Editing a minibinder against the CoA-binding domain protein of Aminomonas paucivorans

Target sequence: MTFEDIVRKWVCVPSRVALVGASPREDRPVSGIQAYLQARGFTVYPVNPAYRGASLGGVPCLGGLEDLPGPVDLVVLFLSPEKQAEALHQVRRLSPTPVVWFQPGAENPLGAENLRREGVEVVEDCILATHKRLCGKA

Starting binder: SRLRERLSPETYELMEELIRLRPDPEGQARMAELVERNRPRVRELFRVIGRELTEEKYREIREYGQDYFLNYVYINAD

Modelled complex:
Amino acid sequence: MTFEDIVRKWVCVPSRVALVGASPREDRPVSGIQAYLQARGFTVYPVNPAYRGASLGGVPCLGGLEDLPGPVDLVVLFLSPEKQAEALHQVRRLSPTPVVWFQPGAENPLGAENLRREGVEVVEDCILATHKRLCGKA
Amino acid sequence: SRLRERLSPETYELMEELIRLRPDPEGQARMAELVERNRPRVRELFRVIGRELTEEKYREIREYGQDYFLNYVYINAD
């Protein structure tokens, strides 16, 4: 799928999204992005072992991707590359395999290349900026 | 924060100003102006947080503003 296809299918239409590196802090971009997506009908699963069981954006925060209650369409990473290893390991165990979306600052050229070689769809962009720019009539 | 100790005072002040901009068209226009007028300090910030500021990333921050910049800063701030 092209970037444009992924955006049309999973970003401009409400989808199921795991946010890895979720935070209760209002000054963190992930918290604003969670609120933005939820307000637009997305099903959002915040994931962060540090906040397992806490209520983030009105939903329980999961400790890992293995705790997801069902399939997701997007896994969005808010982790620096050196902190991604466990999340990338866990993503490979999800079925069907979601799109792996690297937020700005989370870019991981080697990790993304490895995922692509395994047939995983990868995006490196800001999901909020993408929605604002490309989904404005939704 | 650790960034205060690792950045020049002028770059730290720029970072704090950029973080506090409102996420609306006026805030985005101000972001673009500040980033354009302060490219060496933006490069210093990215160097300190361990990321290379490519021309493409610089353009994204300048044109699409605060959403990109805040992610770069906060994902890499610890």

Every structure and binding effect here comes from computation, not measurement.

1. In helix 5 of the binder, Asp67 rests on the target's Leu128 and forms a salt bridge with its Lys132, Leu70 grazes its Pro29, and Ile75 nestles against its Phe78, Leu79, Ser80, Gly105 and Ala106. How does p.Asp67Thr + p.Leu70Phe + p.Ile75Val compare with the incumbent, the best design so far? It probably underperforms, and the starting binder stays. No reliable placement emerges for this candidate. Shortening the well-enclosed Ile75 may cost packing, but no edit can be singled out.

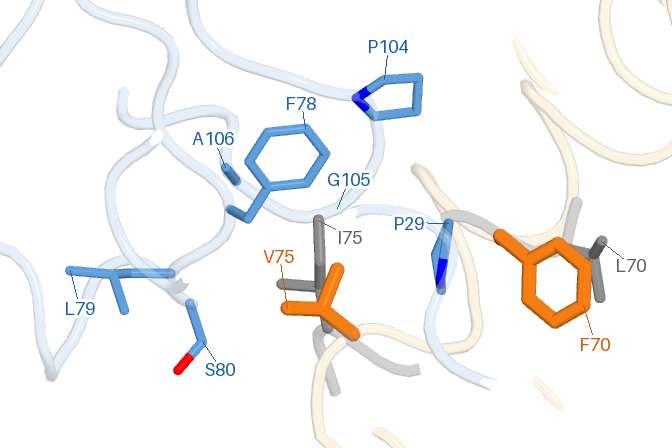
Edits p.Ile75Val + p.Leu70Phe, overlaid on the earlier pose near the target's Pro29, Phe78 and Gly105, with old side chains gray, new ones orange and target residues blue. In every panel, a dashed line is a polar contact in that particular model; the text counts only contacts that most of the models share.

2. The binder's Met31 and Ile49 (helix 3) and Ala77 (helix 5) make no lasting contact with the target. How does binding shift, if at all, with p.Met31Phe + p.Ile49Leu + p.Ala77Glu? Predicted binding shifts downward, so the incumbent stays. The candidate's position on the target is uncertain, and the contacts offer no explanation.

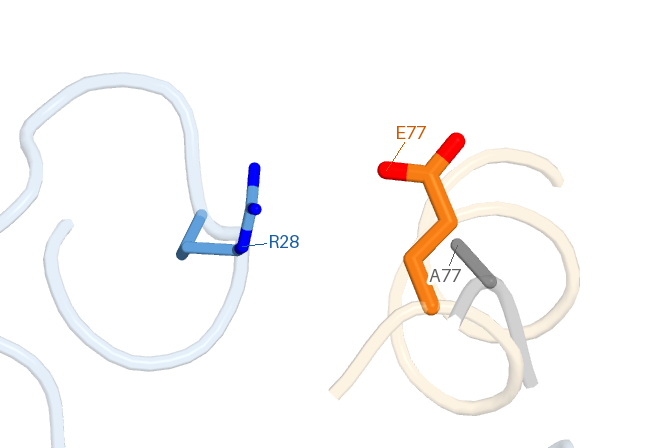
Edit p.Ala77Glu beside the target's Arg28.

3. The binder's loop residue Arg51 leans on the target's Pro81 and hydrogen-bonds to its Gly105 backbone, while Asp67 pairs with target Lys132 and Ile75 sits by target Phe78. Does p.Arg51Met + p.Asp67Gly + p.Ile75Tyr weaken or strengthen the grip? It weakens the modelled grip greatly and is discarded. With no dependable pose, several causes remain possible: methionine lacks arginine's hydrogen-bonding group, glycine destabilizes helices, and tyrosine may crowd the isoleucine's niche.

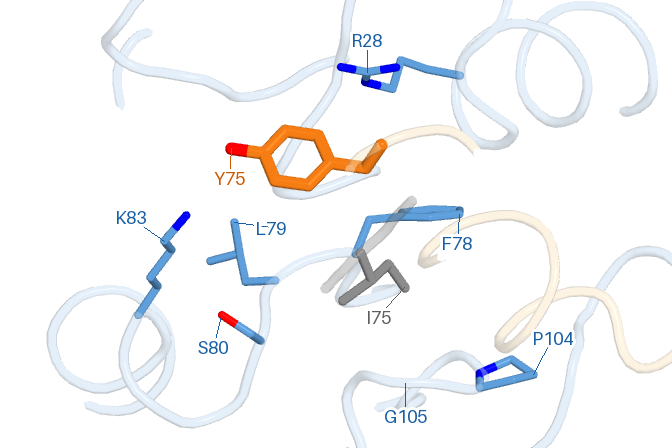
Edit p.Ile75Tyr, overlaid on the earlier pose near the target's Phe78, Leu79, Ser80 and Gly105.

4. The binder's Glu13 (helix 2), Met31 and Arg47 (both helix 3) have no steady partner on the target. Is p.Glu13Ala + p.Met31Phe + p.Arg47Ala worth pursuing? Yes, it is predicted to bind better and becomes the incumbent. The new side chains also lack steady partners, so contacts do not explain the gain. Helix-friendly alanines or a larger hydrophobic residue might firm up the binder's fold.

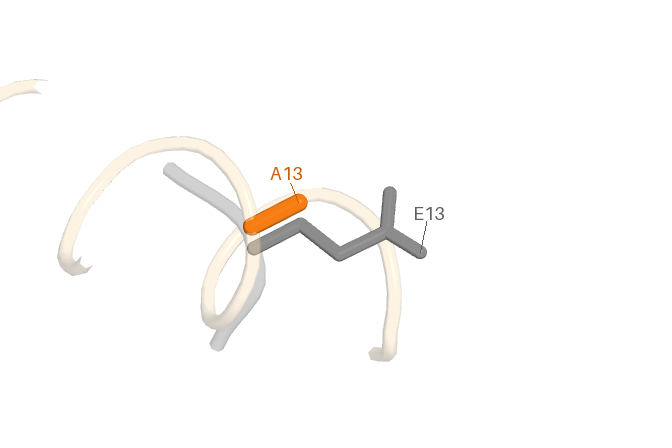
Edit p.Glu13Ala, with no target residue close enough to draw.

5. The binder's Ile75 lies between the target's Phe78 to Ser80 stretch and its Gly105 and Ala106. How does p.Ile75Asn measure up against the incumbent? It probably underperforms by a wide margin and is dropped. The candidate cannot be placed with confidence. Because this edit stands alone, it shows that position 75 matters: a polar amide likely cannot replace isoleucine's hydrophobic packing. The earlier valine and tyrosine candidates fit a need for the right size too, though both carry other edits.

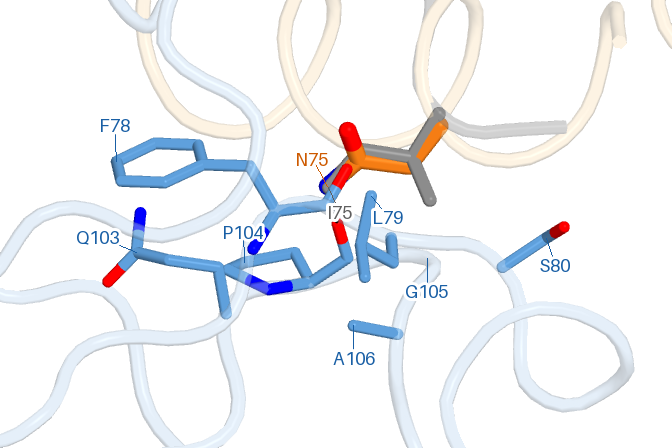
Edit p.Ile75Asn among the target's Phe78, Leu79, Ser80, Gly105 and Ala106.

6. Along binder helix 5, Asp67 meets the target's Leu128 and Lys132, Leu70 now rests on its Pro29, and Tyr74 lies against its Arg28 and Pro29. Which way, if any, does p.Asp67Ala + p.Leu70Ala + p.Tyr74Arg move binding? Computed binding falls sharply, and the incumbent holds. No trustworthy pose results. Trading an aromatic ring for a positive charge beside target Arg28 could be unfavorable, although the alanines also remove contact surface.

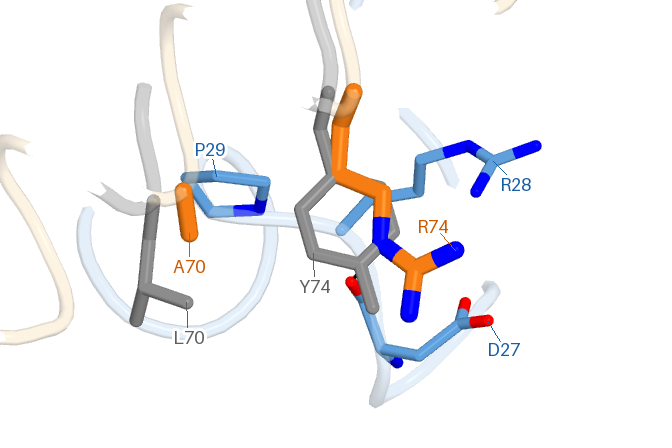
Edits p.Tyr74Arg + p.Leu70Ala near the target's Asp27, Arg28 and Pro29.

7. Glu60, in binder helix 4, has no consistent contact with the target. Does p.Glu60Lys loosen or tighten the grip? It tightens the predicted grip greatly, and this candidate takes over. Lys60 forms a salt bridge with the target's Asp125, which neighbors Glu124, so the charge reversal likely turns repulsion into attraction. The gain comes even though binder Tyr68 loses its hydrogen bond to target Asp125 and its contact with target Ala129, and binder Ile75 leaves target Ala106.

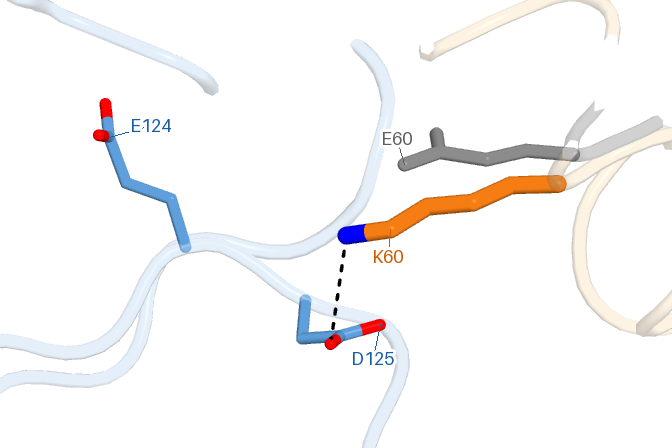
Edit p.Glu60Lys beside the target's Glu124 and Asp125.

8. Ile49, in binder helix 3, makes no lasting target contact. Is p.Ile49Leu worth pursuing on its own? Yes, it is expected to bind better and is carried forward. Leu49 gains no steady contact, so the effect is presumably indirect, perhaps because leucine suits a helix better than beta-branched isoleucine. Both p.Ile49Leu and p.Met31Phe have now appeared in improvements, which casts suspicion on p.Ala77Glu in candidate 2 without isolating it.

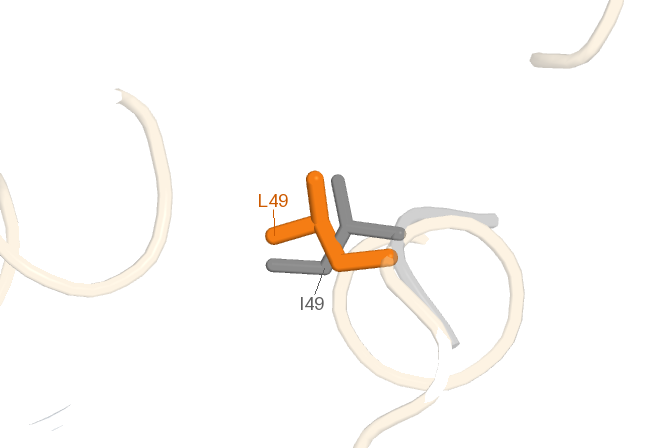
Edit p.Ile49Leu, with no target residue within drawing range.

9. The binder's Glu52 follows Arg51 in the loop and has no regular target partner. How does p.Glu52Asp fare against the incumbent? It probably underperforms and is set aside. Asp52 has no steady partner either, but binder Asn76 gives up its packing and backbone hydrogen bond at target Gly105 and bonds to target Ser80 instead. The binder's Asp78 also gains a salt bridge with target Arg28. The shorter side chain may reshape the loop, with the new contacts failing to make up for the old.

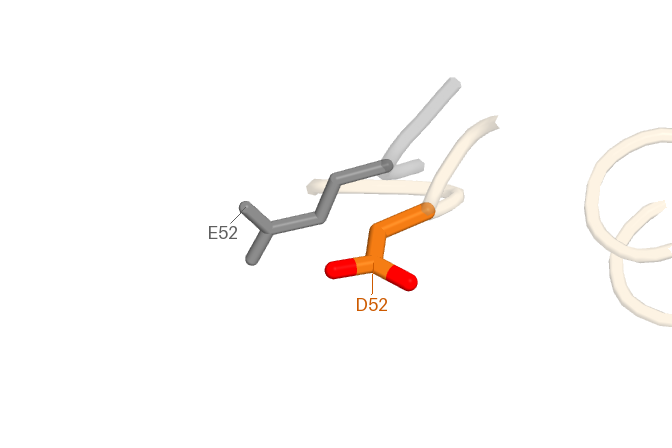
Edit p.Glu52Asp, with no target residue near enough to show.

10. In the incumbent, Leu70 of helix 5 only brushes the target's Pro29. How does binding shift, if at all, with p.Leu70Ala? Predicted binding stays about level, and the edit is not kept. Ala70 brushes the same proline, while binder Arg51 gains a salt bridge with target Glu82 and binder Ile75 slips off target Gly105. Position 70 appears peripheral, which points toward the other edits in candidate 6.

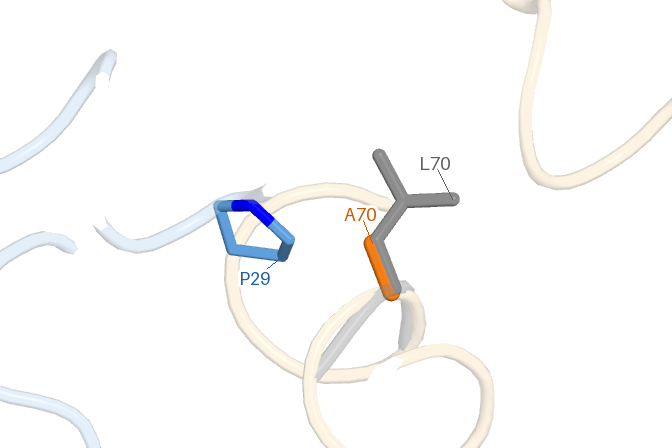
Edit p.Leu70Ala next to the target's Pro29.

11. The binder's Ala13, Phe31 and Leu49 all lack steady target contacts. Does restoring the starting residues with p.Ala13Glu + p.Phe31Met + p.Leu49Ile weaken or strengthen the grip? It weakens the modelled grip, so the incumbent remains. The restored residues form no steady contacts either, again suggesting an effect through the binder's fold. Losing Leu49 could account for the drop by itself, so the separate worth of Ala13 and Phe31 is unresolved.

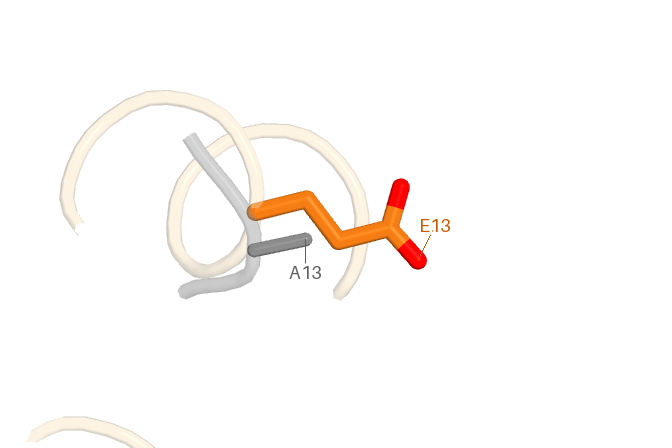
Edit p.Ala13Glu, with no target residue close enough to appear.

12. In binder helix 4, Lys57 skims the target's Glu107 and Tyr64 rests on its Ala129 and Arg133, while Tyr74 of helix 5 covers its Asp27, Arg28 and Pro29. Is p.Lys57Tyr + p.Tyr64Phe + p.Tyr74Phe worth pursuing? No, it is predicted to bind far worse and is rejected. Tyr57 finds no steady partner, Phe64 keeps only target Arg133, and Phe74 lets go of target Asp27. Binder Ile75 regains target Ala106, but the bridge from binder Lys60 to target Asp125 disappears. That loss may contribute, as may the missing hydroxyls, though no single edit can be blamed.

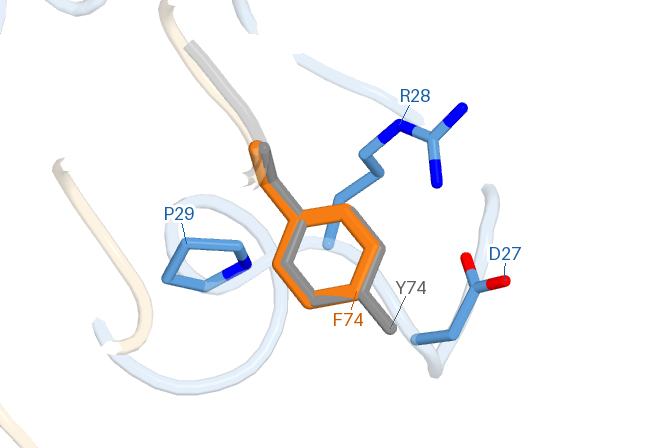
Edit p.Tyr74Phe beside the target's Asp27, Arg28 and Pro29.

13. Asp67 of binder helix 5 touches the target's Leu128 and pairs with its Lys132. How does p.Asp67Ile compare with the incumbent? It probably matches it, and Asp67 stays. Ile67 gives up the salt bridge but packs against the target's Pro29, Ile33, Cys126 and Leu128. Binder Leu70 also settles onto target Pro29, and binder Ile75 onto target Ala106. Hydrophobic packing seems to repay the lost charge pair, something the smaller threonine, glycine and alanine in earlier combinations may not manage.

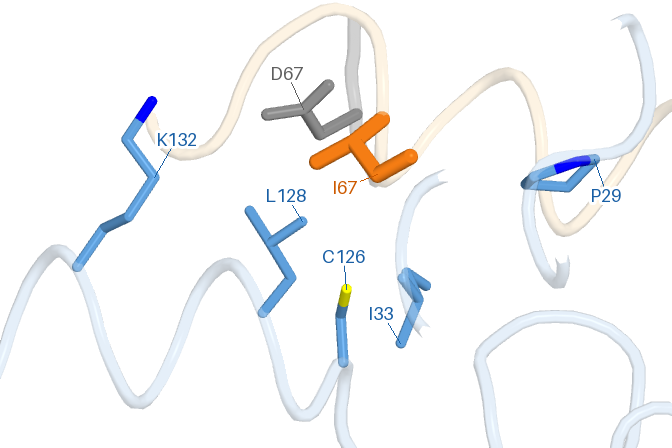
Edit p.Asp67Ile among the target's Pro29, Ile33, Cys126, Leu128 and Lys132.

14. The binder's Arg51 now lies on target Gly105 and holds target Glu107 by a salt bridge and a backbone hydrogen bond. Binder Leu70 grazes target Pro29, and binder Tyr72, in helix 5, covers the target's Pro104, Gly105 and Glu107, hydrogen-bonding to the last. Where does p.Arg51His + p.Leu70Ile + p.Tyr72Gln take binding? Far downward in the prediction, so the incumbent stays. His51 scarcely reaches its old partners, Ile70 rests on target Pro29, and Gln72 keeps only target Pro104, through packing and a backbone-to-backbone hydrogen bond. Binder Lys57 newly pairs with target Glu107, and binder Tyr64 packs and hydrogen-bonds with target Asp125. These gains apparently cannot offset the looser hold on the target's Gly105 to Glu107 stretch.

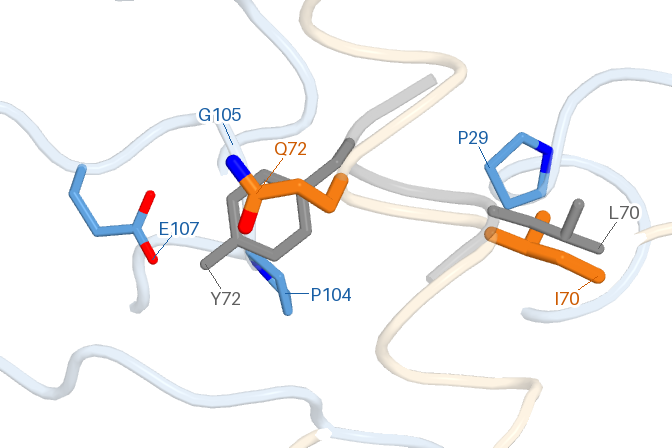
Edits p.Tyr72Gln + p.Leu70Ile near the target's Pro29, Pro104, Gly105 and Glu107.

15. Lys57, in binder helix 4, makes only glancing contact with the target's Glu107. Does p.Lys57Arg weaken or strengthen the grip? Neither: the computed grip is essentially unchanged, and Lys57 is retained. Arg57 does form a salt bridge with that glutamate. It may add little because the charge is the same as before and binder Arg51 and Tyr72 already engage this residue.

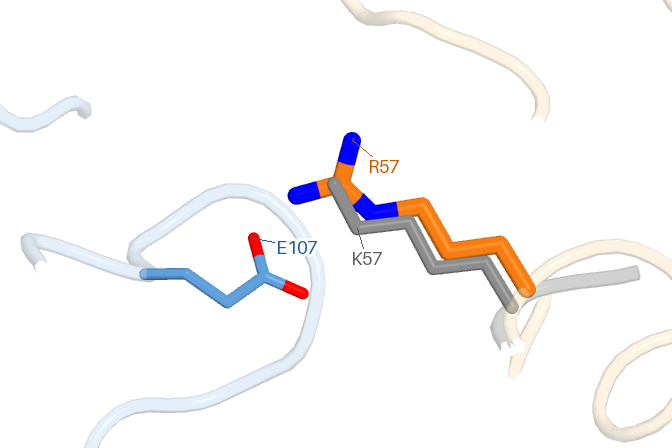
Edit p.Lys57Arg beside the target's Glu107.

16. Binder Arg51 holds the target's Gly105 and Glu107, and binder Tyr74 covers its Asp27 to Pro29. Asn71, in binder helix 5, sits against the target's Pro29 and Pro104 and hydrogen-bonds to its Gln103. Is p.Arg51Leu + p.Asn71Tyr + p.Tyr74Ile worth pursuing? No, it is expected to bind far worse and is dropped. No convincing pose is found. Leucine cannot form a salt bridge, tyrosine may not fit between the prolines, and isoleucine lacks a flat ring, but these effects cannot be separated.

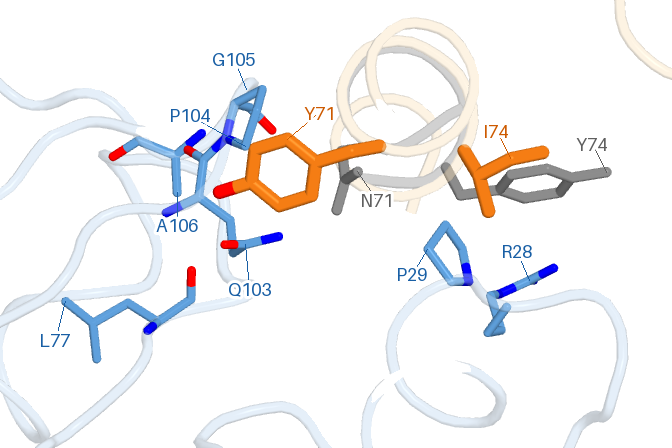
Edits p.Asn71Tyr + p.Tyr74Ile, overlaid on the earlier pose near the target's Arg28, Pro29, Gln103 and Pro104.

The best design overall is candidate 8, carrying p.Glu13Ala + p.Met31Phe + p.Arg47Ala + p.Ile49Leu + p.Glu60Lys. It has a confidently modelled interface and is predicted to bind far better than the starting binder.

Final binder: SRLRERLSPETYALMEELIRLRPDPEGQARFAELVERNRPRVRELFAVLGRELTEEKYRKIREYGQDYFLNYVYINAD

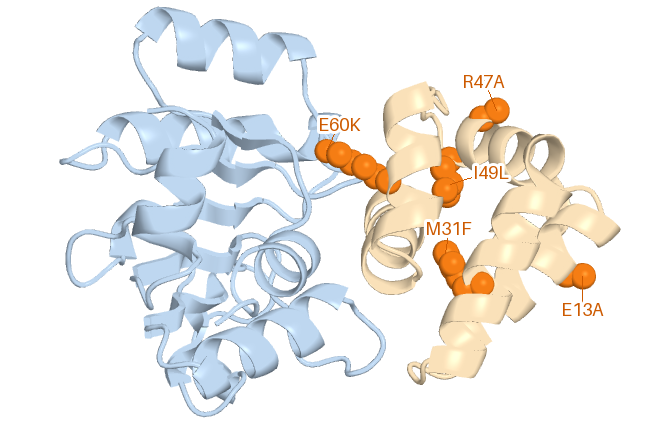
The whole final complex, with the target pale blue, the binder pale orange and side chains that differ from the start as orange spheres.

The predictions favor a binder that lays helix 5 across the target's loops, with support from helix 4 and Arg51. The clearest preferences are a positive side chain at position 60, facing target Asp125, and hydrophobic isoleucine at position 75, against target Phe78 to Ser80. Binder position 67 accepts either aspartate for target Lys132 or isoleucine for the nearby hydrophobic patch. Position 70 tolerates alanine, position 57 takes lysine or arginine, and leucine is preferred at 49 without any steady target contact.

On the weaker evidence of combined edits, the predictions also favor keeping the binder's Arg51 and Tyr72 on target Gly105 and Glu107, its compact, polar Asn71 by target Gln103, and its Tyr64 and Tyr74 on target Arg133 and Pro29, respectively. Binder Tyr68 and Asn76, never edited, complete the hold on target Pro104 and Gly105. The predictions argue against glutamate at binder position 60, asparagine at 75, aspartate at 52, and replacing several interface residues at once.